How do you cover a protein surface where greasy and charged side chains sit side by side? The site here, on the RNase III domain of rice Dicer homolog 4, is mostly helical and mixes aliphatic residues and tyrosines with acids and bases. A binder has to bury hydrophobic surface without stranding polar groups away from water or a partner.

The target sequence: IAGLEELIGYKFKHKGLLLQAFVHPSFSQHSGGCYQRLEFLGDAVLEYVITSYLYSTYPDIKPGQITDLRSLAVGNDSLAYAAVEKSIHKHLIKDSNHLTSAISKFEMYVKLSNSEKDLLEEPACPKALGDIVESCIGAVLLDSG

The starting design, a helical minibinder of 63 residues: QIKPFDEELLKKIAEFSGGNEFLVSIAADLLQRLMRSEEFRDIINGRALSPDRLRRFRRRRRR

Predicted structure:
Amino acid sequence: IAGLEELIGYKFKHKGLLLQAFVHPSFSQHSGGCYQRLEFLGDAVLEYVITSYLYSTYPDIKPGQITDLRSLAVGNDSLAYAAVEKSIHKHLIKDSNHLTSAISKFEMYVKLSNSEKDLLEEPACPKALGDIVESCIGAVLLDSG
Amino acid sequence: QIKPFDEELLKKIAEFSGGNEFLVSIAADLLQRLMRSEEFRDIINGRALSPDRLRRFRRRRRR
């Protein structure tokens, strides 16, 4: 818990929220629920921030362009990369061998040099990695609010 | 040319993020990755992307 708070840069008043944010739906043993509701909240907050930035920074582009830029910025792959770069992927609580293998494969790919990446096909981005980025955002919002 | 992730970008993100440092950090990473992409240059200049490429980058919505 403390190590995760350092990675996030926020010290939780309600540690249960932080724990919930990292519980994958495959892990049925946690009575506090999984990350999905927090993820839904975090998604809205992140999209607001990205949209606000794009609107303010590029006043001459059209709504369709903003929609496309937002979709690229908040894409599953971009979020998954962020999870690995922040090292929060290591704290995912899960009960799925397929997910564990997928995360391992994605992490190894992310850590390759650009020349090594050019030689390989990018593996599928595990959706759970992006989900925990968003659920963290949601958890911080609720705890701080 | 390299656009360092400068103070002005961080200030704009922080303005919209309400003091949430994690949110600021995530938003900054996502926007930096976006602005480095070829798709960004195409979209900002009004050039059409193939529908296939747009679908690959669209997020799956949760119910």

Every structure and binding outcome below is a prediction, with no experimental measurement behind it. Each mutant is made from, and compared with, the template, meaning the best design so far. Its replacements carry forward only if it beats that template.

Problem: What happens with F22P in the binder's second helix and R61L in its tail?

Solution: The mutant is predicted to bind about as well as the template. F22 rests against target I8, C136 and I137, while proline keeps I8 and meets Y10 and V140. L61 gives up the arginine's salt bridges to target D43 and E47, with no evident net cost.

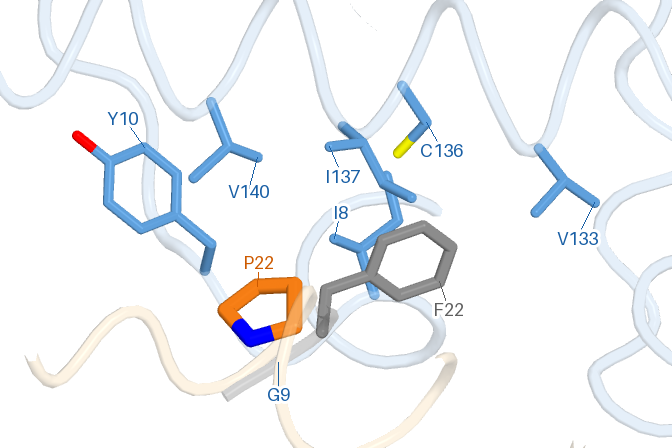
F22P, with the old side chain gray, the new one orange, and target residues including I8, Y10 and V140 blue. Each close-up shows one of several predicted models, with close polar atoms joined by dashes; the text counts only contacts that most of the models share.

Problem: How about methionine at two binder positions, F22M and L54M?

Solution: Predicted binding hardly moves. M22 holds on to target I8 and C136 but loses I137, while M54, in helix 4, settles against target D68, which leucine only grazed. Neither replacement is kept.

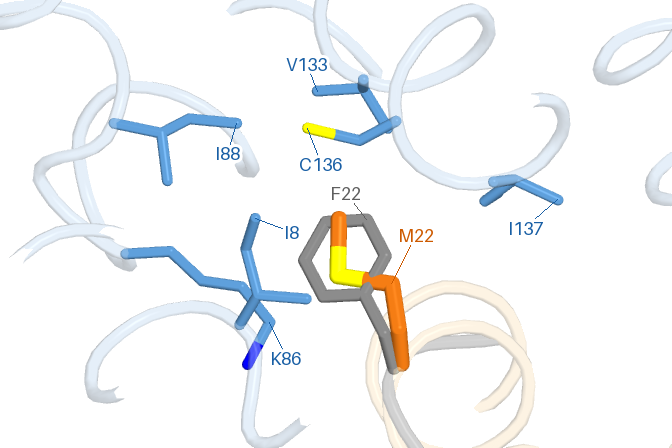
F22M beside target I8, C136 and I137.

Problem: What comes of exchanging two binder arginines, through R33L and R59Y?

Solution: The mutant is level with the template by the score. L33 still lies against target S78 and Y81, though it cannot make the salt bridge to D77 or the hydrogen bond to S78, suggesting that those polar links matter little. Position 59 has little target contact either way.

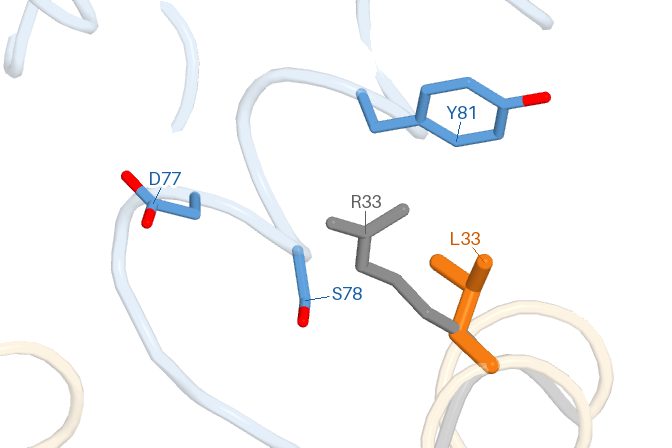
R33L near target D77, S78 and Y81.

Problem: How does the binder's helix 2 respond to A27G with L30M?

Solution: This mutant is predicted to bind worse. M30 retains target L46 and L79 and trades S78 for V74, while G27 loses alanine's faint contacts with target L46 and V49. Glycine may also loosen the helix, but the two effects cannot be separated.

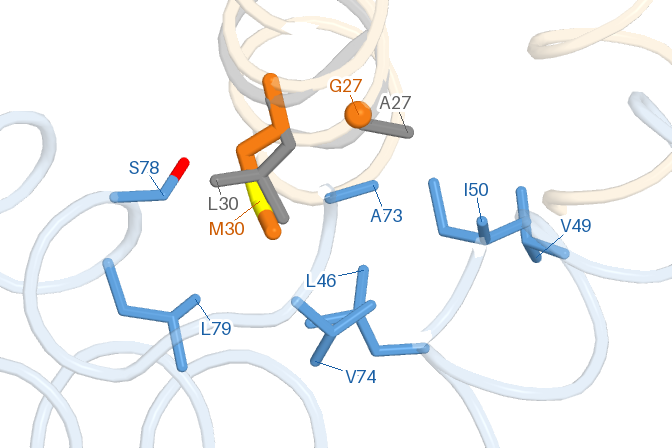
L30M and A27G among target L46, I50, V74 and L79.

Problem: What do K12L in helix 1 and R62T in the tail do?

Solution: The result is a comparable predicted binder. L12 loses lysine's packing against target Y53 and its hydrogen bond to T57, while T62 makes fuller contact with target K127. The template stays.

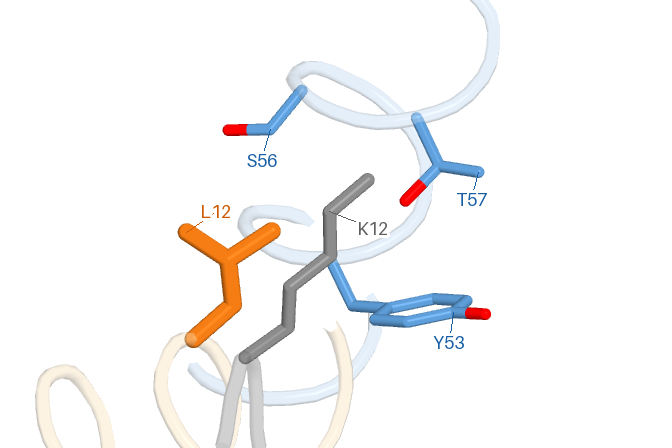
K12L next to target Y53, S56 and T57.

Problem: What if L23F puts a ring in helix 2 and R62E reverses a tail charge?

Solution: The mutant is less likely to bind, by the model. L23 nestles among target V45, L46, V49 and I137. The phenylalanine misses L46, as does binder I26 now, so the ring may fit this patch poorly. E62 has no lasting target contact, but its charge could also contribute.

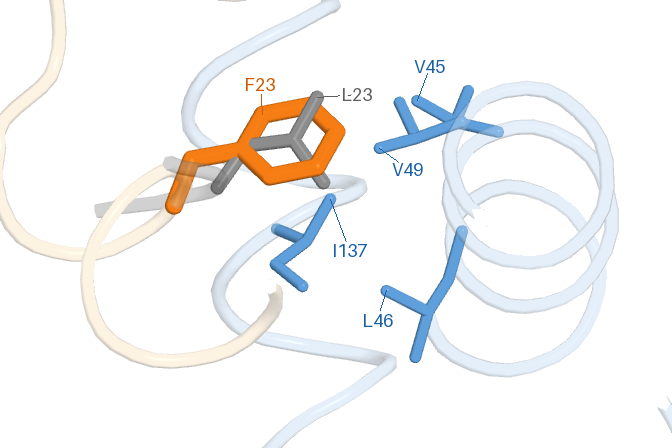
L23F against target V45, L46, V49 and I137.

Problem: How does the binder fare when two leucines turn polar, with L9R and L30S?

Solution: Its predicted binding is about the same, so both leucines remain. R9 still lies along target Y53 and adds a hydrogen bond to it. S30 gives up packing against target L46, S78 and L79 but hydrogen-bonds to the backbone of A73. Gains may be offsetting losses.

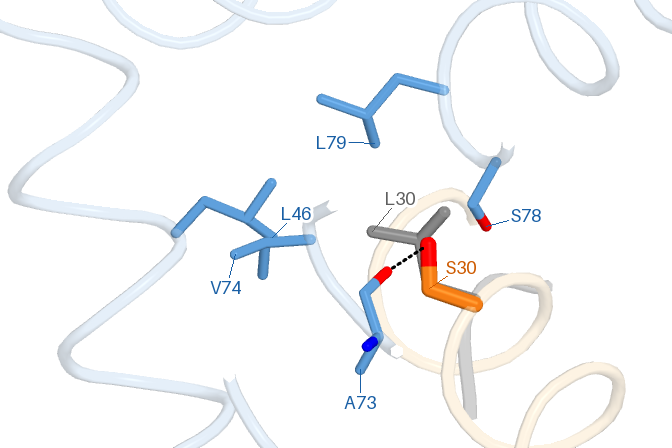
L30S near target L46, A73, S78 and L79.

Problem: What follows from L34F in helix 2 and L54P in helix 4?

Solution: The mutant is a poorer predicted binder. F34 touches the same target residues as leucine: L69, L72 and A73. P54 loses a faint contact with target D68, and binder R58 loses its salt bridge there. Proline may disturb helix 4, though the larger ring could share the blame.

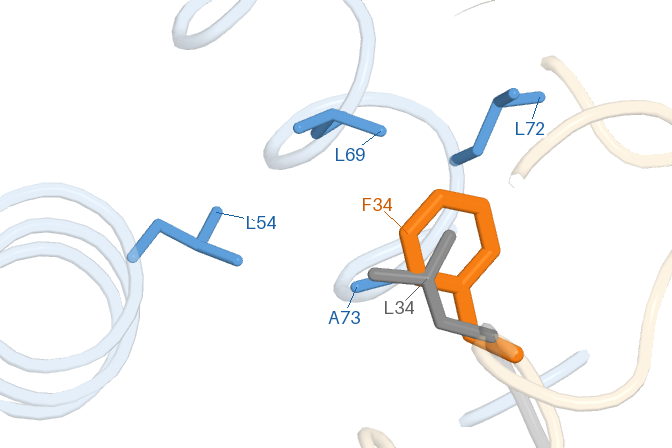
L34F beside target L69, L72 and A73.

Problem: Do the binder replacements E39D and R62V change anything?

Solution: The mutant is about as likely to bind, by the model. The shorter D39 only brushes target L72, where glutamate packed, and V62 loses a marginal contact with target K127. Neither contact seems important in this template.

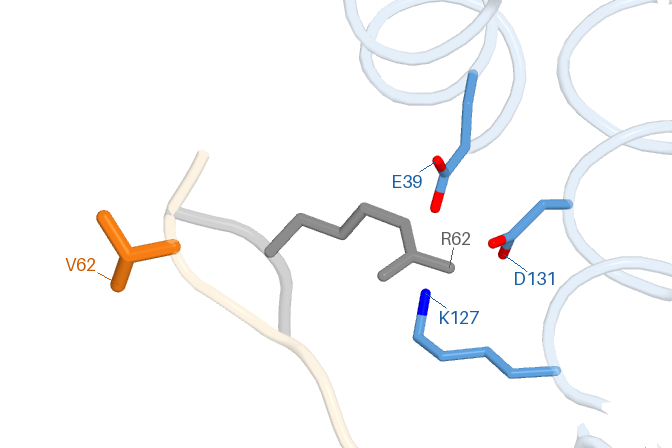
R62V near target E39, K127 and D131.

Problem: What about L9R together with L31W in helix 2?

Solution: This mutant is predicted to bind better, and it becomes the template. L31 touched target I50 and Y53, whereas the broad tryptophan ring spans Y53, L54 and Y58. R9 stays against target Y53 and hydrogen-bonds to T57, and binder K3 now engages target T57 and Y58. A large aromatic plausibly suits this tyrosine-rich patch, although neither replacement is tested alone.

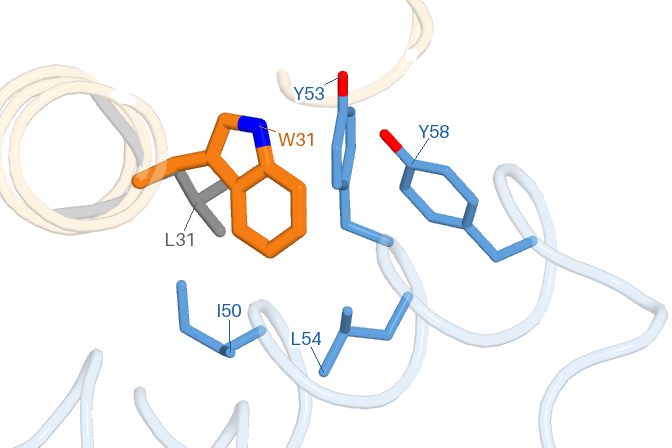
L31W among target I50, Y53, L54 and Y58.

Problem: On this template, what is the effect of F22M with F40L in helix 3?

Solution: The mutant is predicted to bind more weakly. Binder F40 sat against target Y58 and L69, but leucine scarcely reaches L69 and leaves Y58. M22 again loses target I137. Since F22M was tolerated earlier, F40L is the likelier cause.

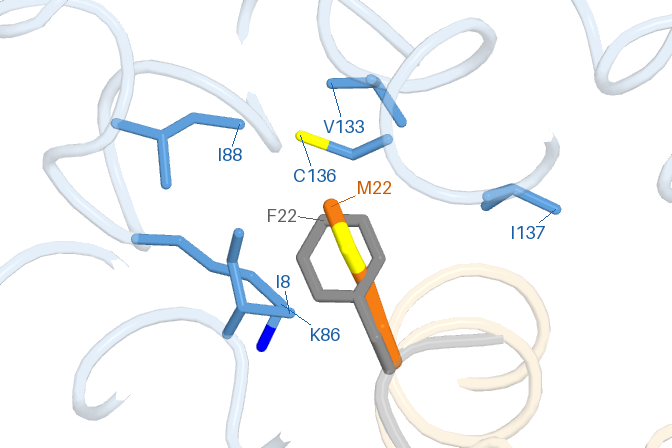
F22M with target I8, V133, C136 and I137.

Problem: What do L49Y in a binder loop and R60Q in helix 4 bring?

Solution: The mutant roughly ties by the score and is set aside. Y49 lies against target D68 and hydrogen-bonds to it, where leucine skimmed L72. Q60 loses arginine's contact with target N76 and only grazes K127.

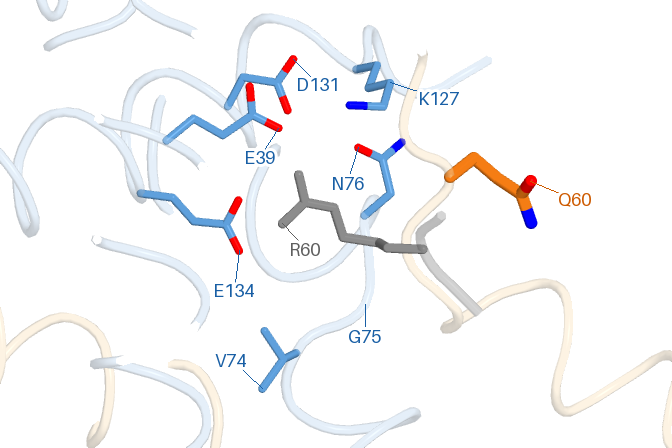
R60Q near target N76 and K127.

Problem: How do the binder replacements R9H and F40W work out?

Solution: The mutant is inferior by the score. H9 keeps target Y53 and shifts its hydrogen bond from T57 to S56. W40 retains target L69 but loses Y58, and binder K3 loses its backbone hydrogen bond to that tyrosine. A bigger ring at position 40 may simply fit less well.

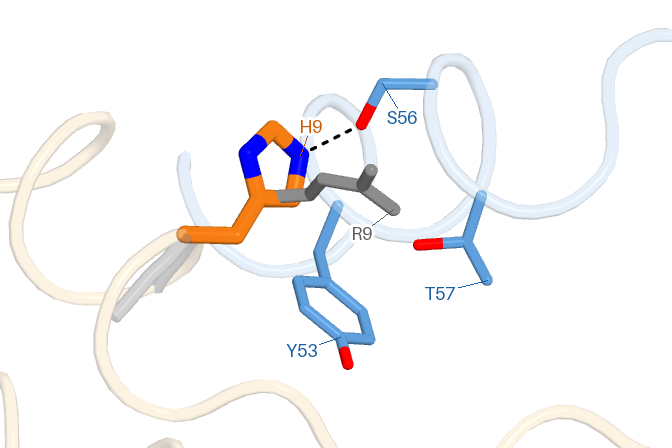
R9H beside target Y53, S56 and T57.

Problem: What happens when helix 4 takes both F57I and R60Q?

Solution: The mutant is predicted to bind far more tightly and becomes the template. I57 keeps phenylalanine's contact with target L72 and adds D68. Where R60 simply leaned on target N76, Q60 forms hydrogen bonds with N76 and D77, including their backbones. In the tail, R62 reaches target L79 and E134, and R63 pairs with target E39. R60Q made no such bonds alongside L49Y, so the smaller residue at 57 may let this end of the binder seat differently.

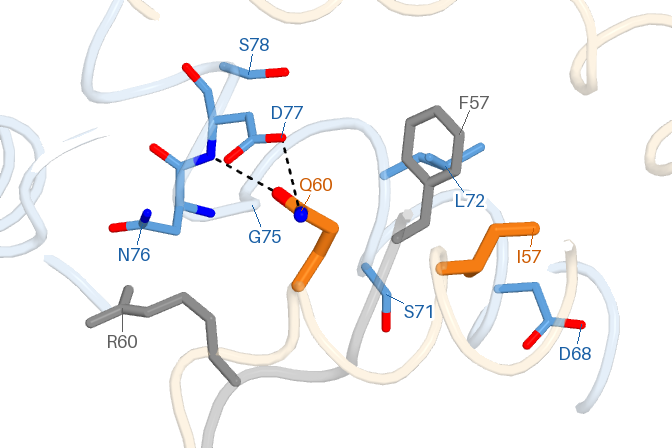
R60Q and F57I near target D68, L72, N76 and D77, with the old binder laid onto the new pose.

Problem: What is the result of L30N with I44V in helix 3?

Solution: The mutant is predicted to bind worse. N30 hydrogen-bonds to the backbone of target A73 but abandons L46 and L79. V44 keeps target Y58 and L69 while losing a backbone hydrogen bond to Q65. Binder L23 and I26 also shed contacts, suggesting a looser fit along helix 2.

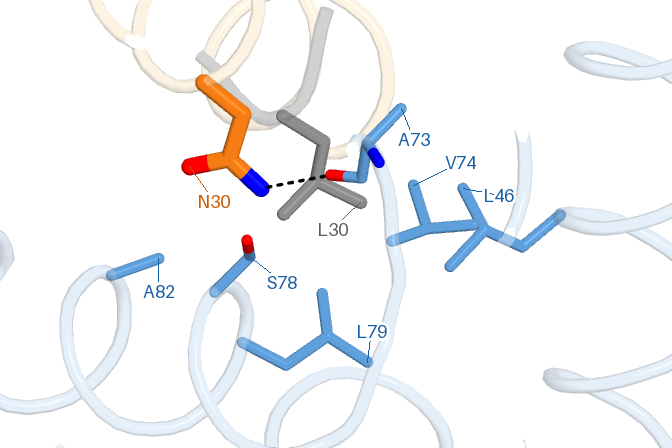
L30N among target L46, A73, S78 and L79.

Problem: And if L30N comes with F16R in helix 1?

Solution: This too is a poorer predicted binder. F16 covered target V45, Y48 and V49, a hydrophobic patch where arginine finds no stable hold. N30 behaves as before. Either could be responsible, but serine was tolerated at 30 in an earlier pairing, so polarity there is not a sufficient explanation.

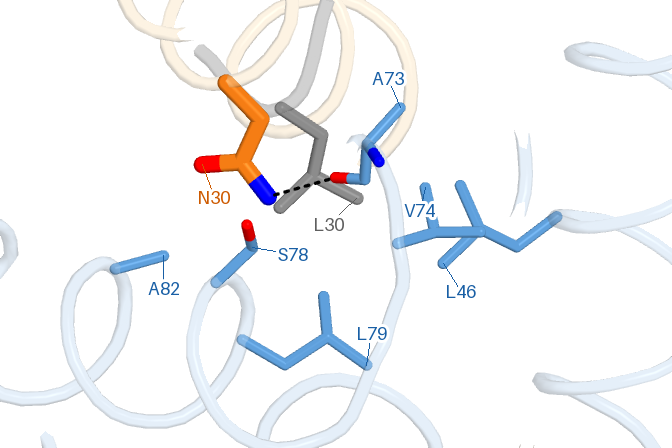
L30N with target L46, A73 and S78 nearby.

Problem: What does removing two charges from helix 2, by D29Q and R33A, do?

Solution: Predicted binding is essentially unchanged, and the template stands. Q29 replaces a like-charge encounter with target E85 by a hydrogen bond and also touches A82. A33 loses arginine's packing against target S78 and Y81. The effects may cancel, or both may be small.

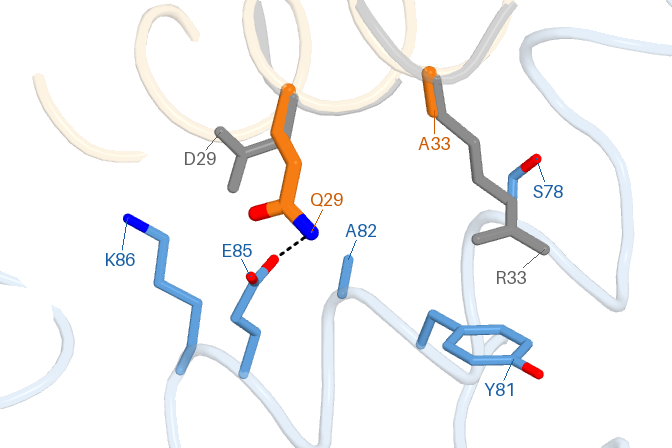
D29Q and R33A facing target S78, Y81, A82 and E85.

Problem: How does the binder's helix 3 take F40V and I44M?

Solution: The mutant is predicted to bind far more weakly. V40 touches target L69 but no longer Y58, and binder L34 loses L69. M44 preserves isoleucine's contacts and adds target I61, which points to the missing phenylalanine as the more probable cause.

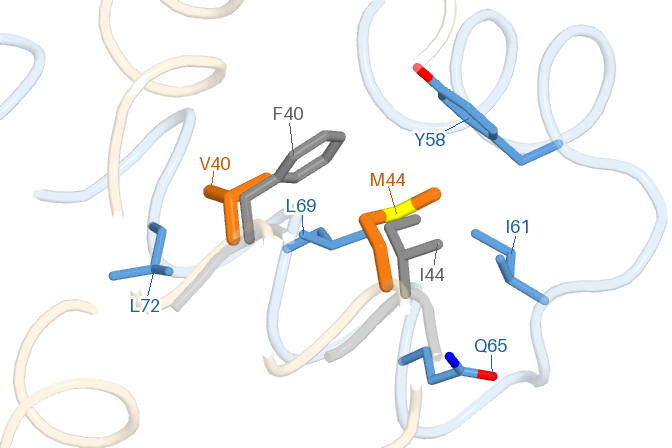
I44M and F40V beside target Y58, I61, Q65 and L69.

Problem: What about S17V in helix 1 with Q60R, which restores the original arginine?

Solution: The mutant is less likely to bind, by the model. R60 forms a salt bridge with target D77 in place of glutamine's hydrogen bonds to N76 and D77. V17 meets target Y48, whereas serine brushed L141 and S144, and binder F16 loses target V45 and V49. Both changes could contribute.

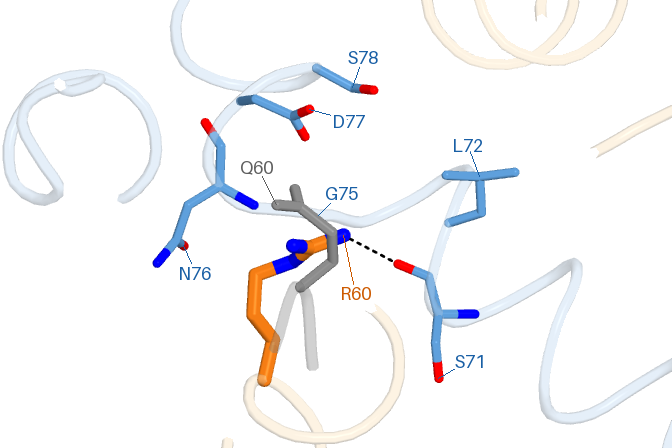
Q60R near target N76, D77 and S78.

The best design overall carries L9R, L31W, F57I and R60Q, and is predicted to bind far better than the start, with a confidently modelled interface.

Its sequence: QIKPFDEERLKKIAEFSGGNEFLVSIAADLWQRLMRSEEFRDIINGRALSPDRLRRIRRQRRR

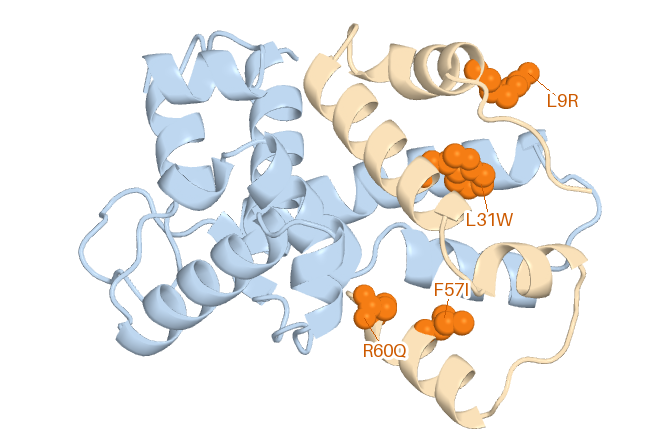
The final complex, with the target pale blue, the binder pale orange and side chains that differ from the start as orange spheres.

So what does this target want? The predictions favor a broad hydrophobic face with well-placed polar groups at its edges. Binder F16, L23 and I26 cover the patch around target L46 and V49, with leucines at 30 and 34 continuing toward target L79 and L69. Around target Y53 and Y58, the favored set is tryptophan at 31, accompanied by arginine at 9, and phenylalanine at 40. At the other end, the predictions favor isoleucine at 57 paired with glutamine at 60, which hydrogen-bonds to target N76 and D77, while tail arginines 62 and 63 meet target acids E39, D43, D131 and E134.

Binder positions 12, 22, 29 and 33 look more forgiving. The clearest thing to avoid is replacing binder F40: every mutant that does so loses that position's contact with target Y58 and is predicted to bind worse. With less certainty, since replacements come in pairs, the predictions also disfavor arginine at 16, asparagine at 30, rings at 23 or 34, and helix-weakening glycine at 27 or proline at 54.